Designing a minibinder against an SRPBCC domain-containing protein from Planococcaceae

Target sequence: MSAKKTISRVEGLELIMERSFDAPKERVYSMFIEPDHIVRWWGPNGWETTVYKMEVKPGGVWHYCMRSPEGQEAWGKSIYREVDPPDRLVYVDAFSDEQGNEVTGMPVMLITLDFSSEGPGSKVISRTAFETQEELQKIIDMQAVEGMTETYDRLDNYLKEQQQS

Starting binder sequence: FPFAFPSLARPTVRFSDGSSGDFQPLLSLKRVEGTDRYRGALVLYDRATNEAKYFPVEGDGSDDDPDVLRLRFLDETSATESGVTLRR

A model of the two together, with the target as the first chain:
Amino acid sequence: MSAKKTISRVEGLELIMERSFDAPKERVYSMFIEPDHIVRWWGPNGWETTVYKMEVKPGGVWHYCMRSPEGQEAWGKSIYREVDPPDRLVYVDAFSDEQGNEVTGMPVMLITLDFSSEGPGSKVISRTAFETQEELQKIIDMQAVEGMTETYDRLDNYLKEQQQS
Amino acid sequence: FPFAFPSLARPTVRFSDGSSGDFQPLLSLKRVEGTDRYRGALVLYDRATNEAKYFPVEGDGSDDDPDVLRLRFLDETSATESGVTLRR
Repeated sequence: MSAKKTISRVEGLELIMERSFDAPKERVYSMFIEPDHIVRWWGPNGWETTVYKMEVKPGGVWHYCMRSPEGQEAWGKSIYREVDPPDRLVYVDAFSDEQGNEVTGMPVMLITLDFSSEGPGSKVISRTAFETQEELQKIIDMQAVEGMTETYDRLDNYLKEQQQS
Repeated sequence: FPFAFPSLARPTVRFSDGSSGDFQPLLSLKRVEGTDRYRGALVLYDRATNEAKYFPVEGDGSDDDPDVLRLRFLDETSATESGVTLRR
């Protein structure tokens, strides 16, 4: 079994991550925009994601909660800016409460995902932009690279399960 | 955003003045390679003000109980001690 590797780097105020998948970009894109799929792979290892709202259109809301088996909860709310299947997805992500109110005091992240073909597979490049270096460092210190790497590994496994059916 | 978390019981926070608030805690830690120490952040969400506070922290395992992780705040203006129970 060949392990795909997630590559990360910091450029200015952006955290950039790249990951290849053994599925066409159209299929990978659908995994990011369909609630029945995203609940299967979104989140670090062992966590479960629940979608409370997911309106995949410019101005639409994605409101969700990730829960650990030990009872930790992390609520998020994204507002989509650009939805261009199968090539590009842009949204602003923030910590939220369970009612979808944005929490102050934590970074707000502008996330750009670009999907491209790579032979019979695909590549996803994500750019997460911050307003300041301090905000970027907070997110790095919360192990964003590690958490998203686990999340992409879960997506890779989910895609493989579907191919076996 | 999916941050990495160790398997932990819900953390309990006590400030150096003995107070505790109505906070929703979120703890993100990574093991320091080659050690039993952890480094990361504790985020405390205050439901009354809708504000989260971010505290850089370091954690060590307890010699007396392998299911307990002791936290130390790295920010000199923050609380100096917190207790966290690892849950299996």

None of these binders was made or tested, so every structure and binding effect described is a prediction.

Round 1 changed binder phenylalanine 3 to tryptophan. The phenylalanine had packed against target Phe95, Ile139, Met142 and Ala144. Predicted affinity was essentially unchanged, and the starting design remained the parent sequence. The tryptophan only grazed the target, but binder Phe1 picked up target Ile139, perhaps offsetting the lost packing.

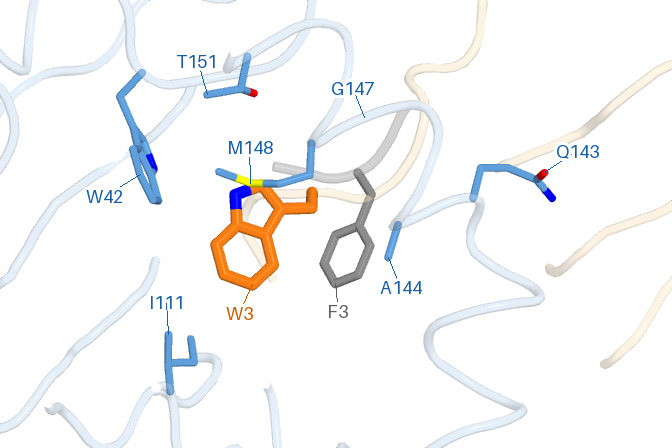
Phenylalanine 3 to tryptophan near target Gln143, Ala144 and Met148, with the old side chain gray, the new one orange and target residues blue. These views use one predicted model apiece and draw its polar contacts as dashes; the text goes by what most predictions agree on, which may be fewer bonds.

Round 2 changed binder phenylalanine 5 to arginine, removing a ring that lay against target Pro44 and Trp47. The variant ranked about level with the parent sequence and was not kept. The arginine formed a salt bridge with target Glu150, so a charge pair may have compensated for the hydrophobic contact.

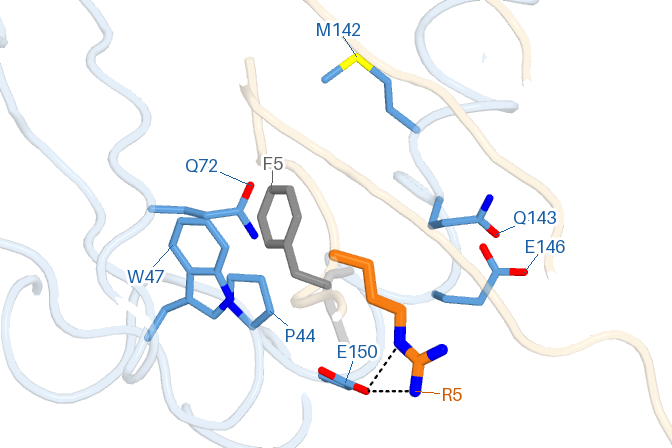
Phenylalanine 5 to arginine, with target Pro44, Trp47 and Glu150.

In round 3, the replacement was proline 6 to glutamate, at a binder loop position that just brushed target Gln72. Predicted affinity increased, and this became the parent sequence. The glutamate made no lasting contact, so the interface does not explain the gain. Removing proline's backbone constraint may have helped the loop settle.

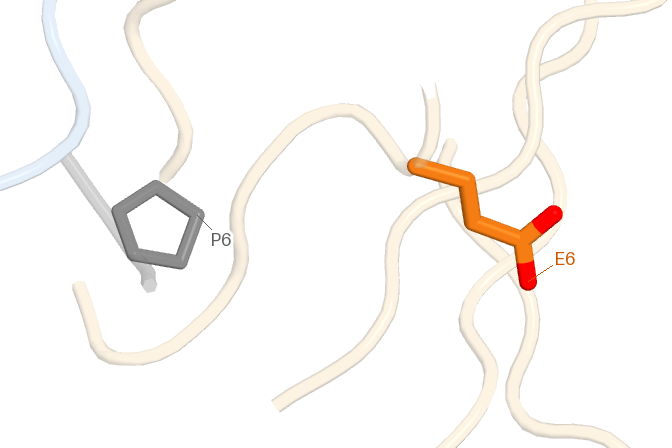
Proline 6 to glutamate, with the old binder laid onto the new pose and no target residue close enough to draw.

Round 4 combined binder leucine 26 to valine, arginine 47 to lysine and alanine 52 to serine. The leucine had touched target Ala74, and the arginine had paired with target Glu98. The alanine had a backbone hydrogen bond to target Thr104 and packed against Met106. This variant was predicted to bind worse and was dropped. The serine preserved alanine's contacts, while the shorter valine and lysine lost their partners, though no single replacement can be blamed.

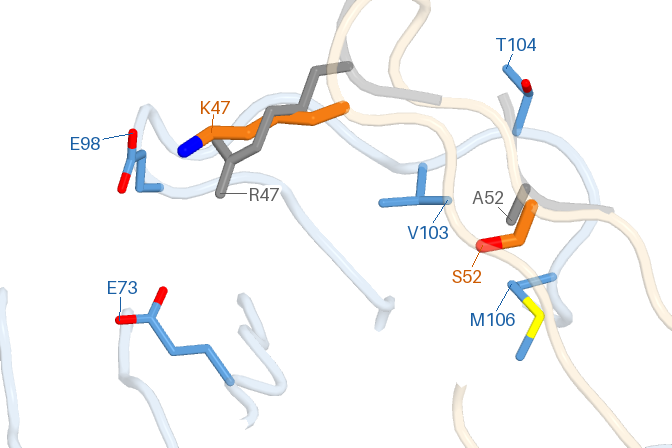
Alanine 52 to serine and arginine 47 to lysine, with target Glu98, Thr104 and Met106.

Round 5 changed glutamate 51 to phenylalanine in the binder's fourth strand, where the glutamate had only skimmed target Val103 and Thr104. The result scored below the parent sequence and was discarded. The ring packed against target Thr104 and Gly105, so the contacts alone do not account for the decline. A rigid, bulky group may be awkward beside this target loop.

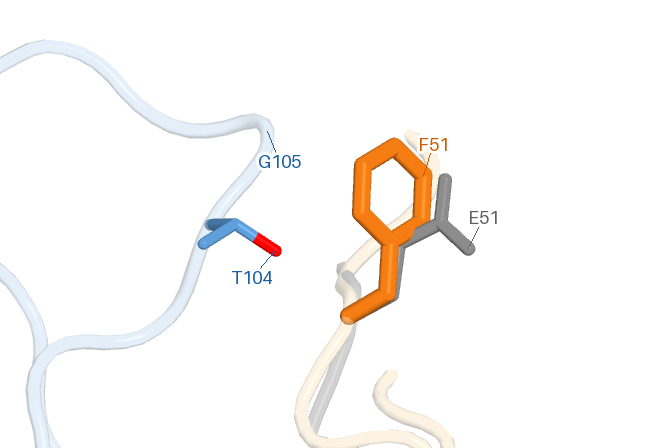
Glutamate 51 to phenylalanine, with target Thr104 and Gly105.

Round 6 changed binder glutamine 24 to histidine, serine 28 to glutamate and lysine 30 to arginine. The glutamine had been marginally in contact with target Glu73, and the serine had hydrogen-bonded to the backbone of target Met142. The lysine had lain along target Gln143 and formed a salt bridge with Glu146. Predicted affinity decreased sharply, and the variant was rejected. No reliable bound structure emerged, leaving the cause uncertain, although glutamate could not donate the hydrogen bond that serine did.

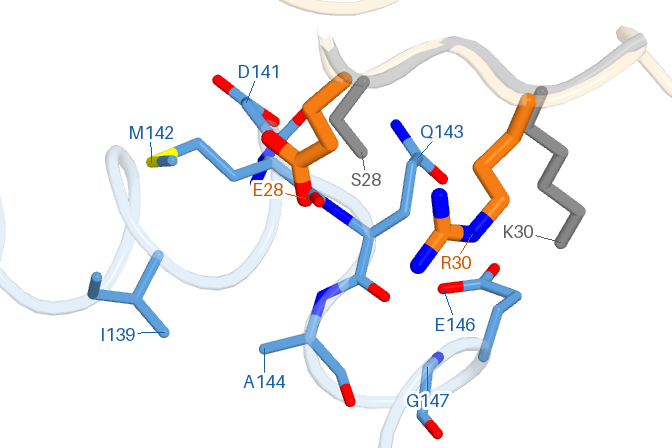
Serine 28 to glutamate and lysine 30 to arginine, laid onto the earlier pose, with target Met142, Gln143 and Glu146.

Round 7 changed binder glutamate 51 to methionine, again at the fringe of target Val103 and Thr104. No appreciable change in affinity was predicted, and the parent sequence stayed. Methionine touched the same residues just as lightly. Its flexibility may have let it fit where phenylalanine was unfavorable.

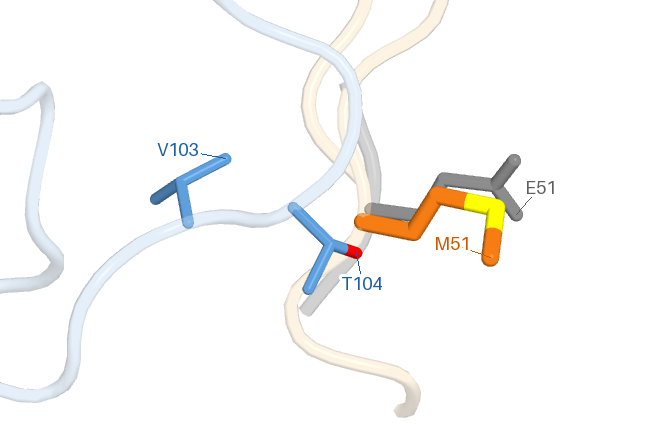
Glutamate 51 to methionine, with target Val103 and Thr104.

Round 8 brought together binder serine 28 to threonine, alanine 41 to leucine and arginine 47 to alanine. The serine had bonded to the backbone of target Met142, the alanine had grazed target Asp141 and Met142, and the arginine had paired with target Glu98. The combination ranked better and became the parent sequence. Threonine lost the hydrogen bond but packed against target Met142 and Gln143, and leucine also met Met142. Binder Phe1 and Phe3 gained hydrophobic contacts, which may have helped. The salt bridge to Glu98 was gone and appeared dispensable.

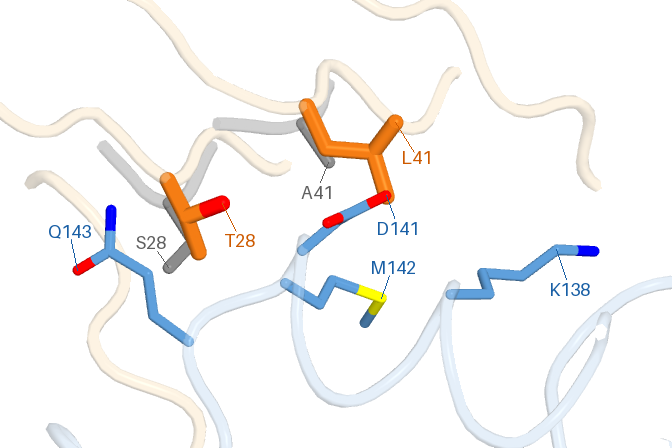
Serine 28 to threonine and alanine 41 to leucine, with target Asp141, Met142 and Gln143.

Round 9 changed binder phenylalanine 3 to proline, alanine 9 to proline and leucine 41 to alanine. The phenylalanine had sat among target Phe95, Met109, Ile139, Met142 and Ala144, the alanine against target Glu70, and the leucine against target Met142. Together these replacements were expected to reduce affinity and were not retained. Binder Pro3 reached only target Phe95 and Met142, Pro9 lost contact, and Ala41 packed against target Asp141 and Met142. An underfilled hydrophobic pocket at position 3 was a plausible cause, but was not isolated.

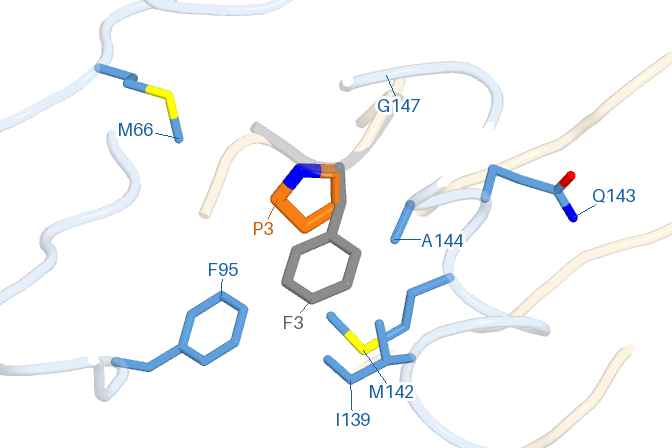
Phenylalanine 3 to proline, with target Phe95, Ile139, Met142 and Ala144.

Round 10 changed binder threonine 28 to serine, leucine 41 to alanine and threonine 80 to aspartate. Positions 28 and 41 had both rested on target Met142, while position 80 had no stable contact. The variant scored above the parent sequence and replaced it. The serine regained its hydrogen bond to the Met142 backbone, and both the alanine's backbone and binder Tyr54 bonded to target Asp141. Small side chains may have allowed a closer approach. However, the restored residues now accompanied binder Ala47 and Asp80, which could have contributed without touching the target.

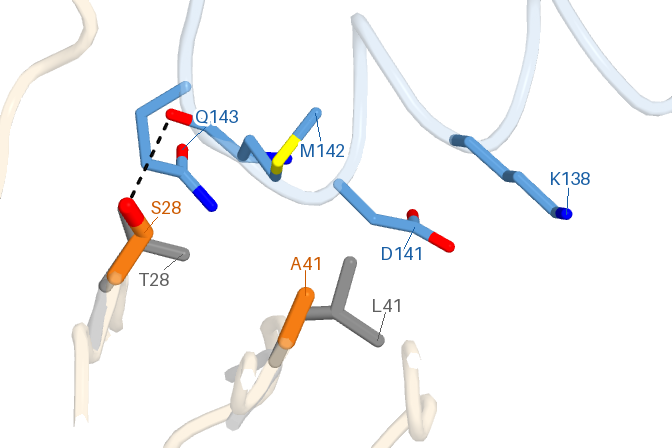
Threonine 28 to serine and leucine 41 to alanine, with target Asp141, Met142 and Gln143.

Round 11 changed binder phenylalanine 1 to leucine, phenylalanine 3 to valine and glutamate 6 to alanine. The first ring had packed against target Met109, Ile111, Ala144 and Met148, the second had filled the pocket by target Phe95 and Ile139, and the glutamate had brushed target Trp47 and Gln72. The design was predicted to bind far worse and was abandoned. Leucine lost target Ile111 and Met148, valine kept only target Met142 and Ala144, and alanine stayed peripheral. The smaller side chains probably left hydrophobic space unfilled.

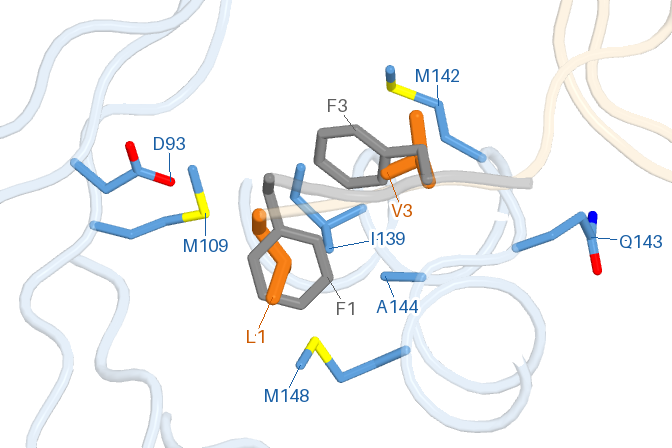
Phenylalanine 1 to leucine and phenylalanine 3 to valine, with target Met109, Ile139, Ala144 and Met148.

In round 12, the binder replacements were glutamate 6 to methionine, alanine 41 to glutamate and tyrosine 45 to valine. The original glutamate had lightly touched target Trp47 and Gln72, the alanine had sat against target Asp141, and the tyrosine against target Val103. A large decrease in predicted affinity left the parent sequence in place. Methionine and valine kept similar contacts, but the new glutamate put negative charge beside Asp141, which lost its hydrogen bond to binder Tyr54. Repulsion was the likeliest contributor.

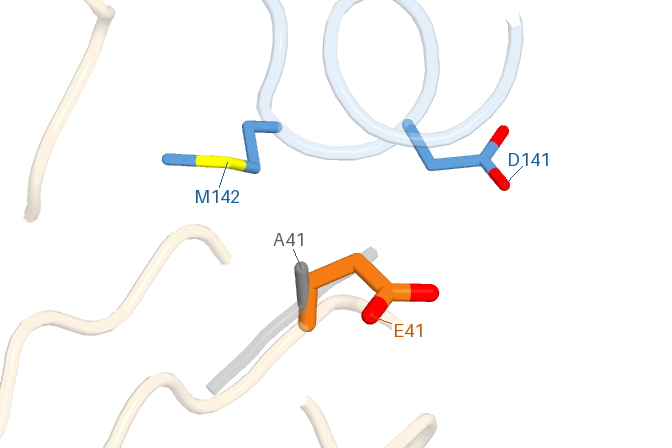
Alanine 41 to glutamate, with target Asp141 and Met142.

Round 13 changed binder serine 7 to tryptophan, leucine 8 to valine and alanine 52 to lysine. The serine had skirted target Ser68 through Glu70, the leucine had packed against and bonded to target Gln72, and the alanine had adjoined target Thr104 and Met106. This set ranked much worse and was set aside. Tryptophan found no partner, and valine shifted to target Glu70. Lysine reached target Phe95 and Val103, while binder Phe5 lost Phe95, suggesting that a long, charged side chain had crowded a hydrophobic patch.

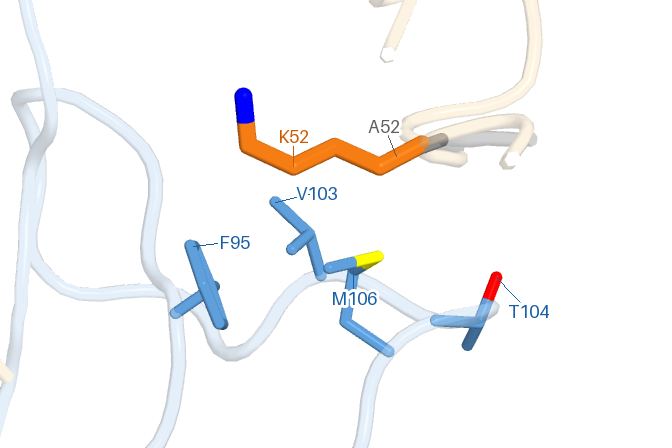
Alanine 52 to lysine, with target Phe95, Val103, Thr104 and Met106.

Round 14 changed tyrosine 38 to histidine, in a binder loop that made no consistent contact with the target. This replacement was expected to enhance affinity and entered the parent sequence. The histidine made no contact either, so any benefit was presumably indirect. Elsewhere, binder Ser7 gained a hydrogen bond to target Ser68, and binder Ala9 met target Glu70.

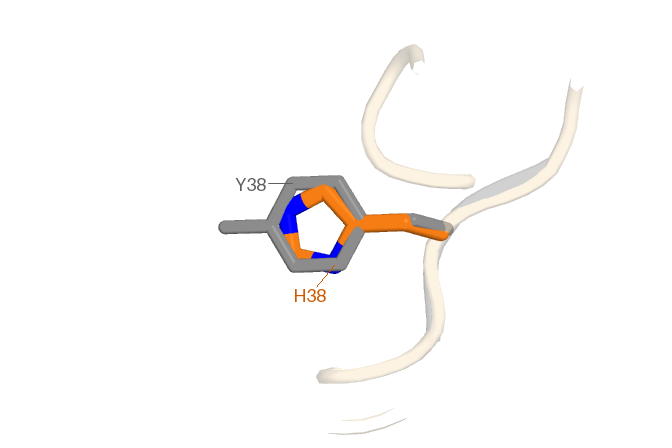
Tyrosine 38 to histidine, with no target residue close enough to draw.

Round 15 changed binder phenylalanine 5 to methionine. By then the ring lay against target Trp47, Ala74 and Phe95. Predicted affinity decreased greatly, and the parent sequence was retained. Methionine held only Trp47, and binder Leu8 lost its grip on target Gln72. The ring probably braced this loop, and methionine offered no compensating salt bridge, as arginine had in an earlier background.

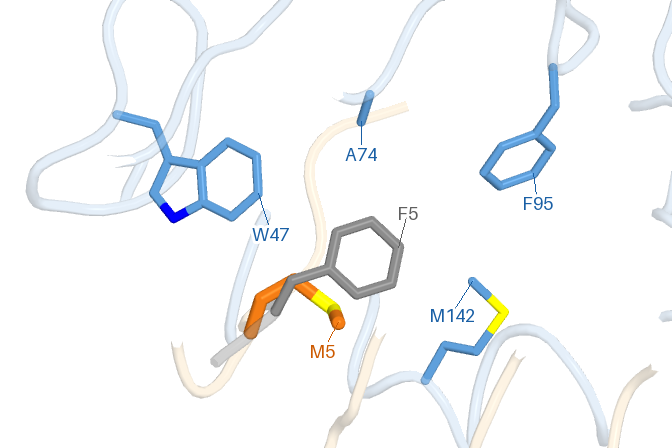
Phenylalanine 5 to methionine, with target Trp47, Ala74 and Phe95.

The best design came from round 14 and ranked far better than the start, with a confidently predicted interface. It carried proline 6 to glutamate, tyrosine 38 to histidine, arginine 47 to alanine and threonine 80 to aspartate.

Final binder sequence: FPFAFESLARPTVRFSDGSSGDFQPLLSLKRVEGTDRHRGALVLYDAATNEAKYFPVEGDGSDDDPDVLRLRFLDETSADESGVTLRR

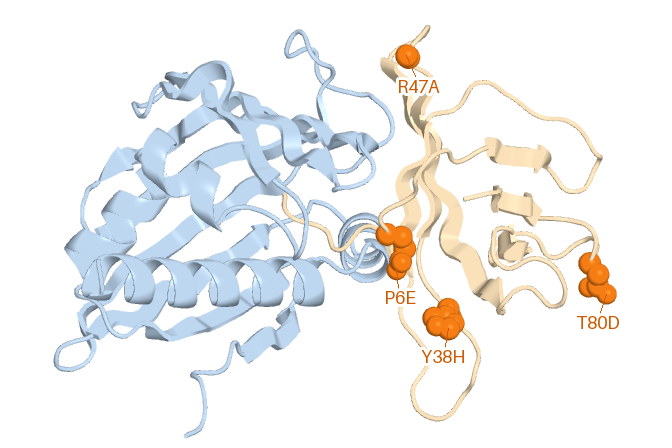
The final complex, with the target pale blue, the binder pale orange and the side chains that differ from the start as orange spheres.

For this target, the predictions favor aromatic side chains at binder positions 1, 3 and 5, covering the hydrophobic surface that includes target Trp47, Phe95, Met109, Ile139 and Met148. They favor small residues at binder positions 28 and 41, such as serine and alanine, beside target Asp141 and Met142. The best design also kept binder Lys30 paired with target Glu146, Tyr54 bonded to target Asp141, and the backbones of Asn50 and Ala52 bonded to target Thr104. None of the retained replacements directly anchored the interface, so positions outside it deserve attention too.

The predictions disfavor methionine at binder position 5 and phenylalanine at 51. Less certainly, because these came in combinations, they argue against shrinking binder residues 1 and 3, placing glutamate at 28 or 41, or putting lysine at 52.